Mutating a minibinder against a TlpA family reductase

The starting design is a 68-residue minibinder with three helices. It lays its first helix across a largely helical patch on its target, a TlpA family protein disulfide reductase from Ramlibacter. The structures and binding effects described here are model predictions, not experimental findings.

Target sequence: MALPARAQSRLEHLPPGTKLPAIQALDFDGKSTPVPLAGKPTVVNFWATWCVPCRTEMPLLQQMAEFYSDKLVLQAVNFKERAVAVQRHVRNSNWTVPVLLDPMGAGAQAWGVKVFPTTIGFDAQGVARWRLVGEYDWTTAEAGKLVEGLWR

Starting design: RRRAGRRSRSSRILRQIFENRLRHYREREGLSLAEAIEALRDAPSPAPFEALLREMGPELAEELAREQ

Backbone model:
């Protein structure tokens, strides 16, 4: 039985010192970018254009990242879609969030990401601190404390 | 004052984030409004924080006066 992603949304705090396999994602020019970024708290979001809850939360996630723009980087990693289609979607949606591509799904697979959206918070040392599966209200104080924990 | 007519979805979302954080400090941590503003100052980026303070200034000033 398939349950709504929001009804089954789950925050998992990861064990201290958790390191995920190194991954790379592509920018729209095909240049490889490390995910997460070295030396900076990074929020990594896996999404797809066909994912309704991804599209619903992205404006909130974008503005959360803007609120903290000199503290963290947001990397919105697209799952297995072609650059042209993704770029068109981002433009039509008026998103300004940094979008990267995982065209073979290798990054999602390496991190066991199977449900979209999935968001993972990394501290500046690249330790994965939490994983959040499903749509989330990034405007809440709880979201702020979760994100601020990446550099506090 | 020149702010009254320009609202976007992004502006409303940023304001909501700011207000939720202020409310949290005041209600859950028991801080005065002045203390909550200072506690929040170091968390967000300076430009969004200062812009939001400027936008909300009259409202905040009235509330600060009532707390004295």
């Amino acid at each position: 039985m398939a349950l709504p992603a929001r009804a089954q949304s789950r925050l998992e705090h990861l064990p201290p010192g958790t390191k995920l396999p190194a991954i790379q994602a592509l920018d729209f020019d095909g240049k490889s970018t490390p995910v997460p970024l070295a030396g900076k708290p990074t929020v990594v979001n896996f999404w797809a254009t066909w994912c309704v809850p991804c599209r619903t939360e992205m404006p909130l996630l974008q503005q959360m990242a803007e609120f903290y723009s000199d503290k963290l980087v947001l990397q919105a990693v697209n799952f297995k879609e072609r650059a042209v289609a993704v770029q068109r979607h981002v433009r039509n949606s008026n998103w300004t969030v940094p979008v990267l591509l995982d065209p073979m799904g290798a990054g999602a697979q390496a991190w066991g990401v199977k449900v979209f959206p999935t968001t993972i918070g990394f501290d500046a040392q690249g330790v994965a601190r939490w994983r959040l599966v499903g749509e989330y209200d990034w405007t809440t104080a709880e979201a702020g404390k979760l994100v601020e924990g990446l550099w506090r | 004052r020149r702010r009254a007519g320009r609202r976007s979805r992004s502006s409303r979302i940023l304001r909501q984030i700011f207000e939720n954080r202020l409310r949290h400090y005041r209600e859950r941590e028991g801080l005065s409004l002045a203390e909550a503003i200072e506690a929040l100052r170091d968390a967000p980026s300076p430009a969004p924080f200062e812009a939001l303070l400027r936008e909300m200034g009259p409202e905040l000033a009235e509330e600060l006066a009532r707390e004295q």

The target's F67 is surrounded by binder residues L14, I17, F18, L40, P44 and L52. The first helix also runs past the target's P59, L60 and Q63 and reaches its T139, A141 and E148, while a binder loop forms hydrogen bonds near target S69 and D70. Every mutation is in the binder, and each variant is built from and compared with the best design so far, called the working design.

Problem: What happens when S45Q lengthens a polar side chain in the loop?

Solution: The variant scores far below the starting design. S45 pairs backbone to backbone with target F67 and hydrogen bonds to the target's S69 and D70. With glutamine, the binder cannot be placed reliably, perhaps because the longer side chain crowds this close approach.

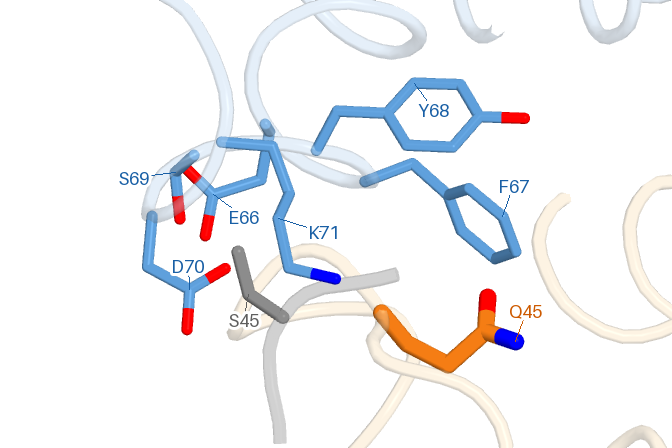
S45Q is laid onto the earlier pose near target F67, S69 and D70, with the old side chain gray, the new one orange and target residues blue. The close-ups each come from a single predicted structure, whose polar contacts are dashed; a bond that most other predictions lack is treated as absent in the text.

Problem: How does F18Y, which adds a hydroxyl to a ring in the first helix, fare?

Solution: It is predicted to impair binding severely. F18 rests against target F67, whereas tyrosine yields no dependable model of the complex. The hydroxyl may be costly to bury in nonpolar surroundings.

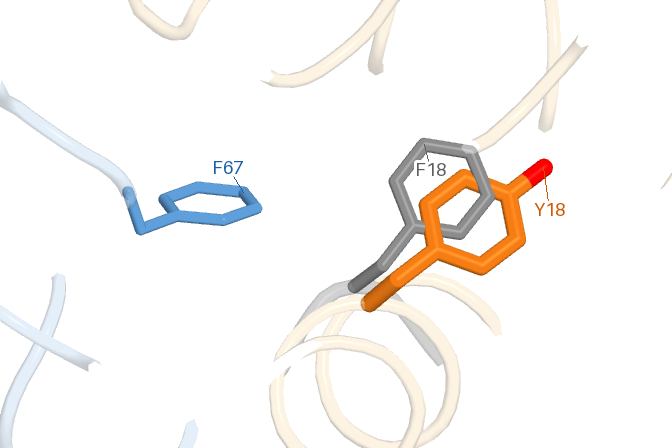
F18Y is shown beside target F67.

Problem: What comes of combining N20R and R21K in the first helix with P44L in the loop?

Solution: Together they are expected to hurt badly. N20 hydrogen bonds to the backbone of target T139, R21 forms a salt bridge with target E148, and P44 touches target F67. The variant has no clear binding position, and the blame cannot be assigned to any one mutation.

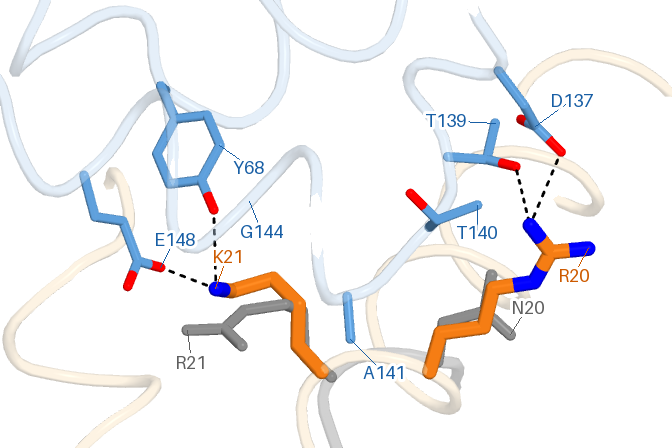
R21K and N20R appear with target T139, A141, G144 and E148.

Problem: How does the first helix respond to S10D, L14E and F18Y?

Solution: This variant scores far below the working design. S10 and L14 originally meet target Q63, and L14 and F18 meet target F67, but now no convincing complex emerges. A charge at position 14 probably suits the target's ring poorly, although F18Y alone already causes a large loss.

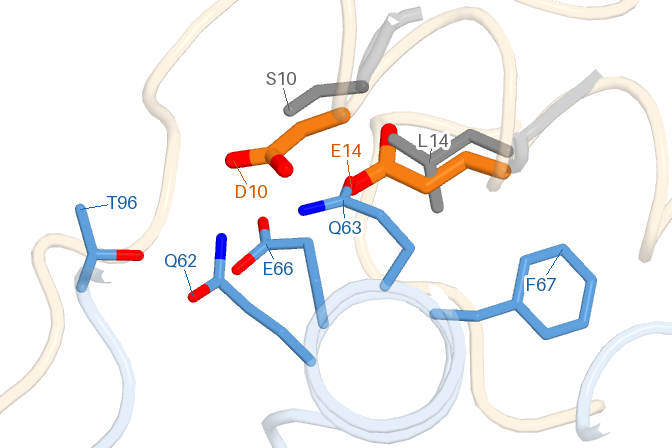
L14E and S10D are overlaid on the earlier pose near target Q63, E66 and F67.

Problem: What does P48I do in the third helix?

Solution: It is predicted to improve binding and enters the working design. Proline only grazes target E66, while isoleucine packs against both E66 and F67. Binder A43 also gains contact with target Y68, though R9 leaves target P59 and S45 loses its hydrogen bonds to target S69. Fuller nonpolar coverage of F67 plausibly outweighs those losses.

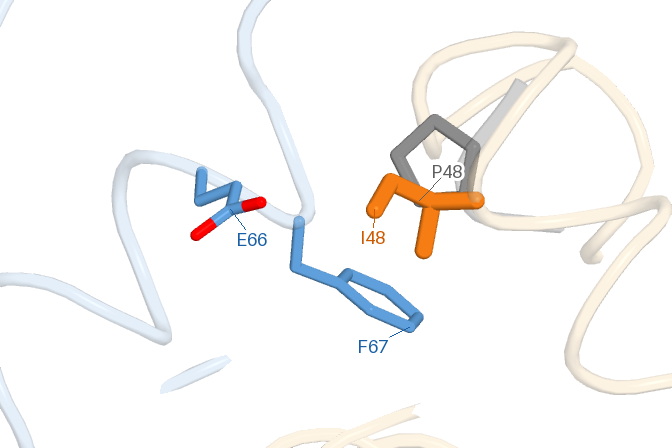
P48I is shown with target E66 and F67.

Problem: What follows when P44D puts an acid in the loop?

Solution: The mutation is expected to hurt greatly. Proline lies against target F67, and with aspartate the binder's placement becomes uncertain. A carboxylate prefers water or polar partners, so it is probably a poor neighbor for that ring.

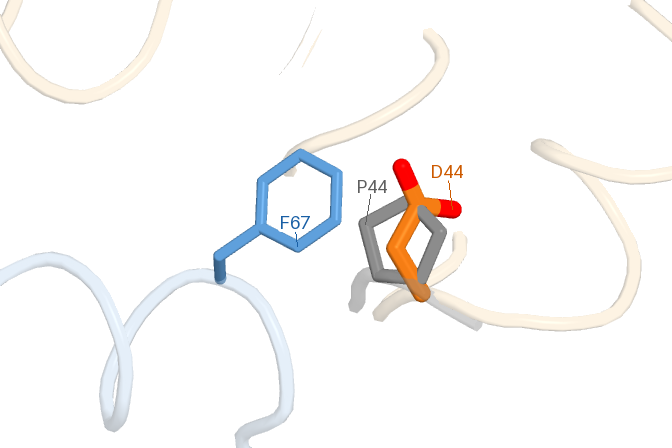
P44D appears next to target F67.

Problem: What is the effect of shortening a first-helix side chain with L14A?

Solution: The variant scores far below the working design. Leucine fits against the target's Q63 and F67, which alanine scarcely reaches. Binder I13 also loses target P59, and binder L40 loses F67, suggesting that leucine's bulk supports the packing around it.

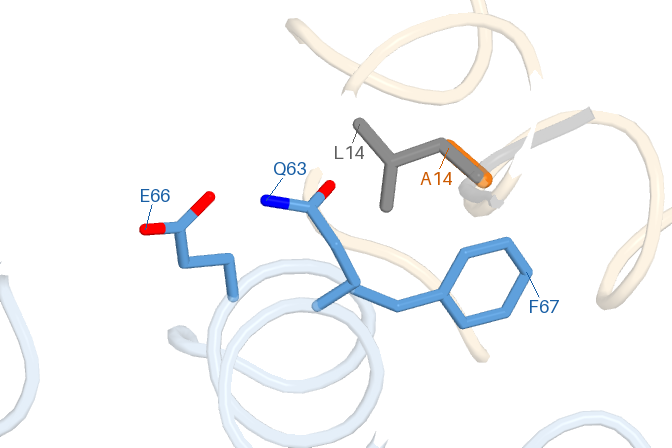
L14A is shown with target Q63, E66 and F67.

Problem: How do I17L, F18V and H24M, all in the first helix, work together?

Solution: They are predicted to impair binding sharply. I17 spans the target's Q63, M64, F67 and T139, but leucine retains only T139. V18 hardly reaches target F67, and M24 keeps target K145 while losing A141. The salt bridge from R21 to target E148 also goes. The helix seems to fit less closely, though the separate effects are unknown.

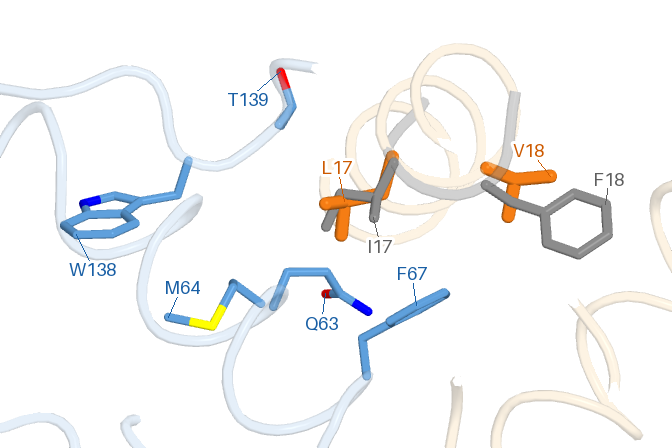
I17L and F18V appear with target Q63, M64, F67 and T139.

Problem: What if P44A replaces the loop proline with alanine?

Solution: This variant scores above the working design and replaces it. Alanine preserves proline's contact with target F67. Elsewhere, binder Y25 gains a hydrogen bond to target E148, and binder P46 settles against target D70. Unlike aspartate, alanine may let the loop relax while keeping a small nonpolar group beside the ring.

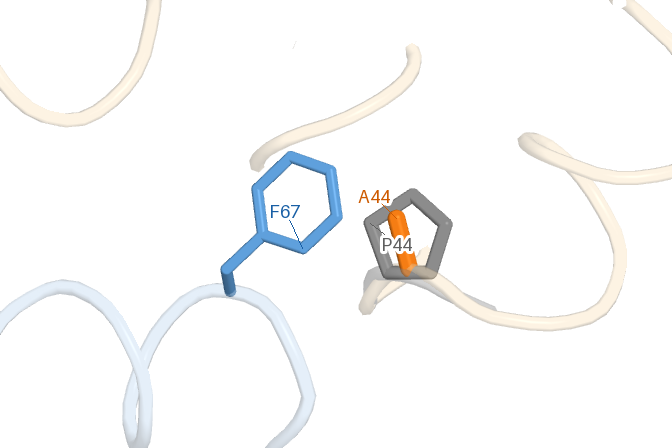
P44A is shown beside target F67.

Problem: With A44 in place, what does restoring proline through I48P do?

Solution: The reversal is expected to hurt, so I48 stays. Isoleucine's packing against target F67 gives way to a glancing touch on E66 and F67. Binder S45 recovers hydrogen bonds to the target's S69 and D70, but these apparently do not repay the lost nonpolar contact.

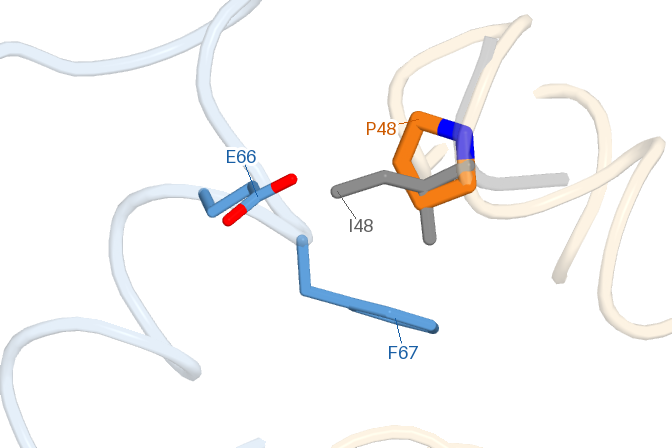
I48P appears with target E66 and F67.

Problem: What results from Q16R and H24Q in the first helix plus A65R in the third?

Solution: The variant scores about level with the working design and is not kept. R16 touches and hydrogen bonds to target T139 as glutamine does, Q24 retains histidine's contact with target A141, and position 65 has no lasting contact either way. The new side chains seem to do the same jobs as the old.

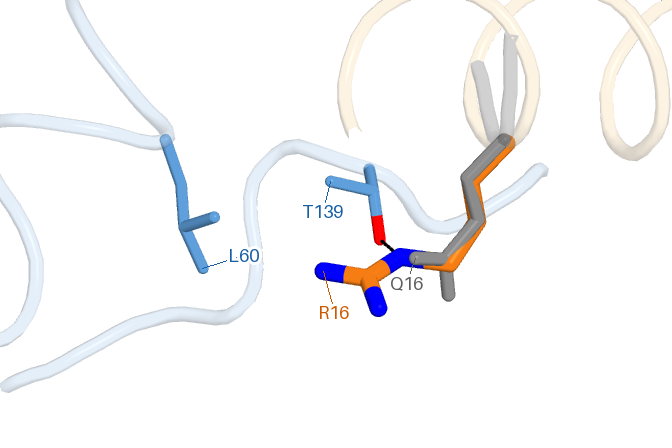
Q16R is shown with target L60 and T139.

Problem: How do S11A, R21M and R28E along the first helix affect the design?

Solution: They are predicted to improve binding, and all are carried forward. R21 has a salt bridge to target E148 and a hydrogen bond to the backbone of target A141, but sits near the like charge of target R152. Methionine instead lies against the target's small A141 and G144, and binder H24 regains target K145. Nonpolar packing and reduced repulsion may explain the gain. Positions 11 and 28 make no steady contact, yet could contribute through helix stability or overall charge, so the credit belongs to the set.

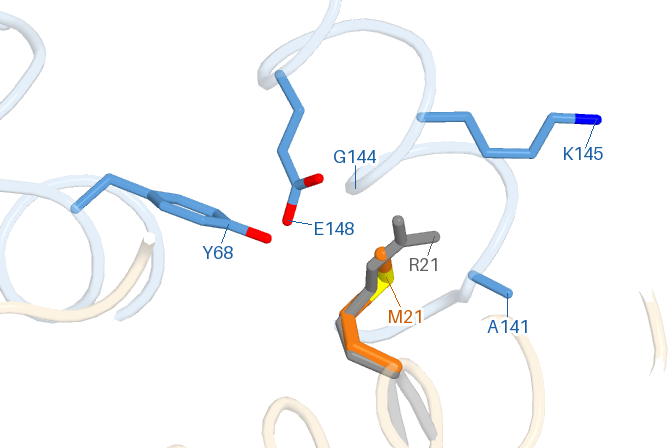
R21M appears with target A141, G144, K145 and E148.

Problem: Does moving a side-chain branch with I13L in the first helix matter?

Solution: Predicted binding is essentially unchanged, and I13 stays. Leucine keeps the target's L60 and Q63 but loses P59. A new hydrogen bond from S10 to target Q63 and contact between P46 and target D70 may compensate.

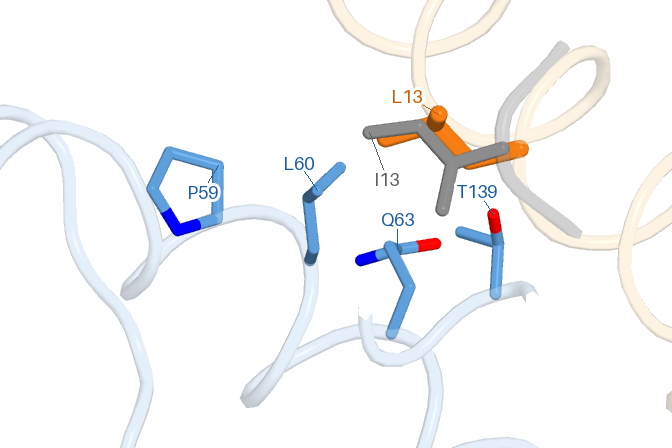
I13L is shown with target P59, L60 and Q63.

Problem: What does P46K do at the start of the third helix?

Solution: It is expected neither to help nor to hurt, and is left out. Proline just brushes target D70, while lysine hydrogen bonds to it through the backbone. That bond, and renewed contact between L52 and target F67, bring no evident advantage.

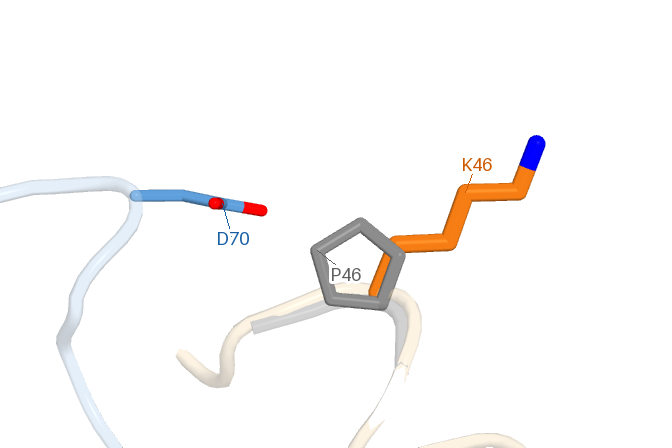
P46K appears beside target D70.

Problem: What happens with R3Q near the amino terminus, L14M in the first helix and A44K in the loop?

Solution: The combination scores far below the working design. Q3 skims target N94, where arginine has no stable contact. M14 adds target E66 to leucine's partners, and K44 still touches target F67, but binder I48 loses that ring. The longer side chains may disturb the cluster around F67, though none is tested alone.

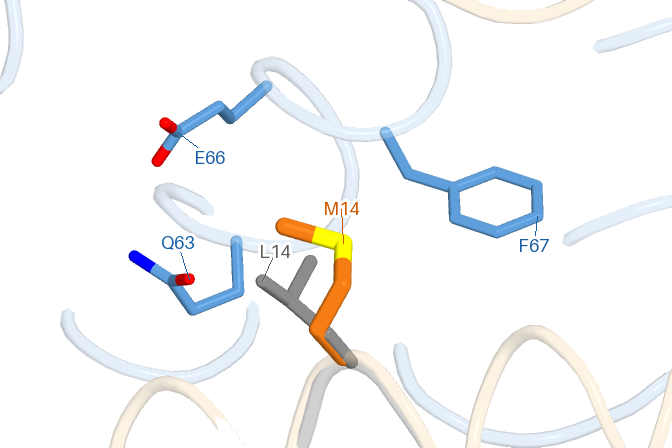
L14M is shown with target Q63, E66 and F67.

Problem: How does the second helix respond to the larger side chain of L40W?

Solution: The mutation is predicted to impair binding substantially. Tryptophan contacts target F67 as leucine does, but binder F18 loses its own contact with the ring. The bulky indole probably displaces a useful neighbor.

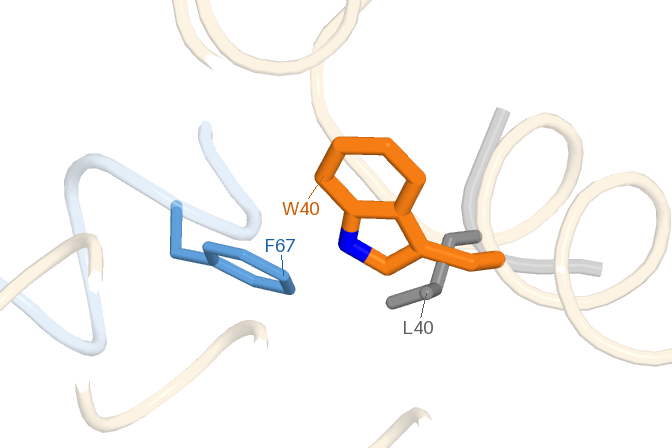
L40W appears next to target F67.

Problem: What comes of I17M and H24Y in the first helix with A43W in the second?

Solution: These mutations are expected to hurt severely. M17 and Y24 keep their predecessors' partners, while W43 extends beyond target Y68 to the target's K71, E148, W151 and R152. Binder I13 loses target P59, but the contacts do not explain so large a drop.

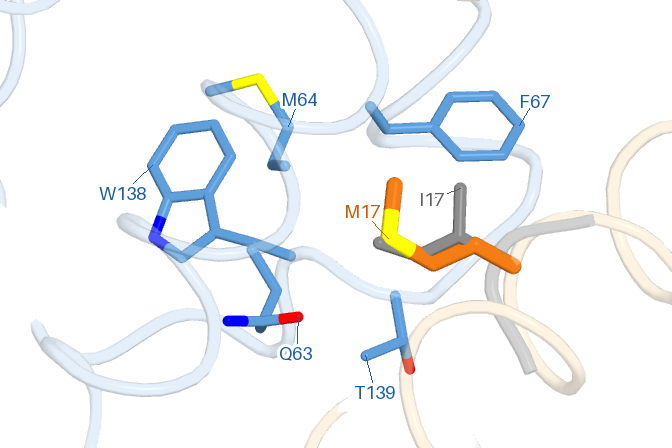
I17M is shown with target Q63, M64, F67 and T139.

Problem: What is the effect of removing a charge near the amino terminus with R3L?

Solution: The variant scores about the same as the working design, which is retained. Neither side chain holds a steady contact with the target, which likely explains the indifference.

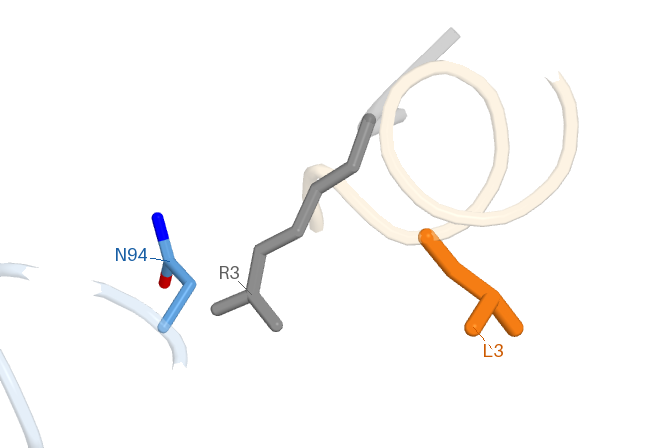
R3L appears with target N94.

Problem: How does P46A fare at the start of the third helix?

Solution: Little change in binding is predicted, and P46 remains. Like lysine, alanine trades proline's faint touch on target D70 for a backbone hydrogen bond, while binder I13 loses target P59. The side chain here seems to matter little.

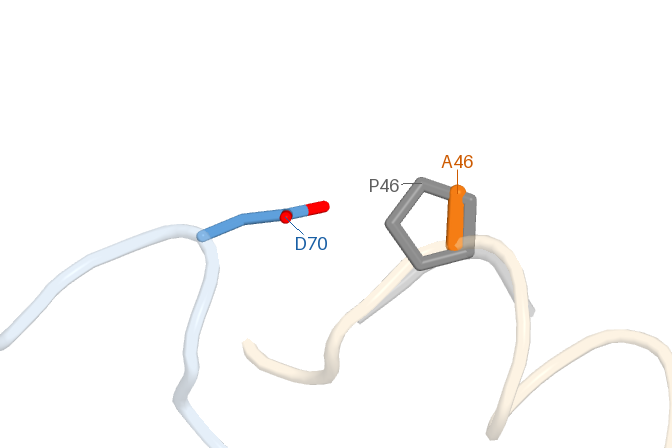
P46A is shown beside target D70.

The best design overall carries S11A, R21M, R28E, P44A and P48I. It scores far above the starting design, and its interface is predicted with confidence.

Final design: RRRAGRRSRSARILRQIFENMLRHYREEEGLSLAEAIEALRDAASPAIFEALLREMGPELAEELAREQ

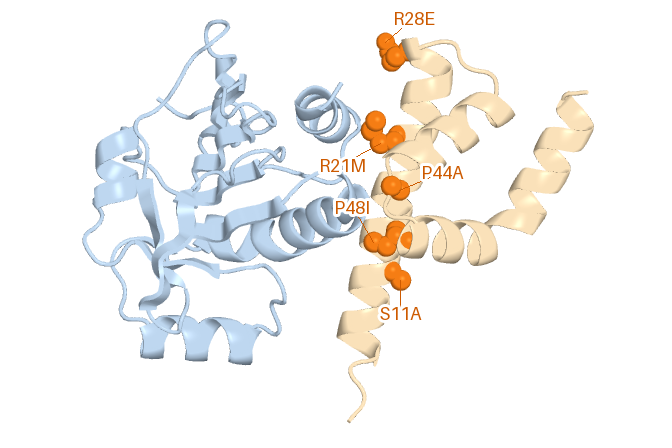
The whole final complex shows the target in pale blue and the binder in pale orange, with side chains that differ from the start as orange spheres.

For this target, the predictions favor a close-fitting nonpolar enclosure of its F67. The binder supplies this with leucines at 14 and 40, isoleucines at 17 and 48, phenylalanine at 18 and a small alanine at 44, while serine at 45 pairs its backbone with the target's. Beyond that core, the favored design puts an aliphatic residue at 13 against target L60 and Q63, and methionine at 21 against target A141 and G144. Its N20 and Y25 hydrogen bond to the target's T139 and E148, respectively. Binder positions 3, 16, 24 and 46 appear to allow some variety.

The predictions argue against shrinking L14, adding a hydroxyl to F18, enlarging L40 to tryptophan, placing an acid at 44, lengthening S45 to glutamine or putting proline at 48. Extra bulk or an extra hydrogen bond is no guarantee of better predicted binding, and the size and shape of the side chains around the target's F67 appear to matter most.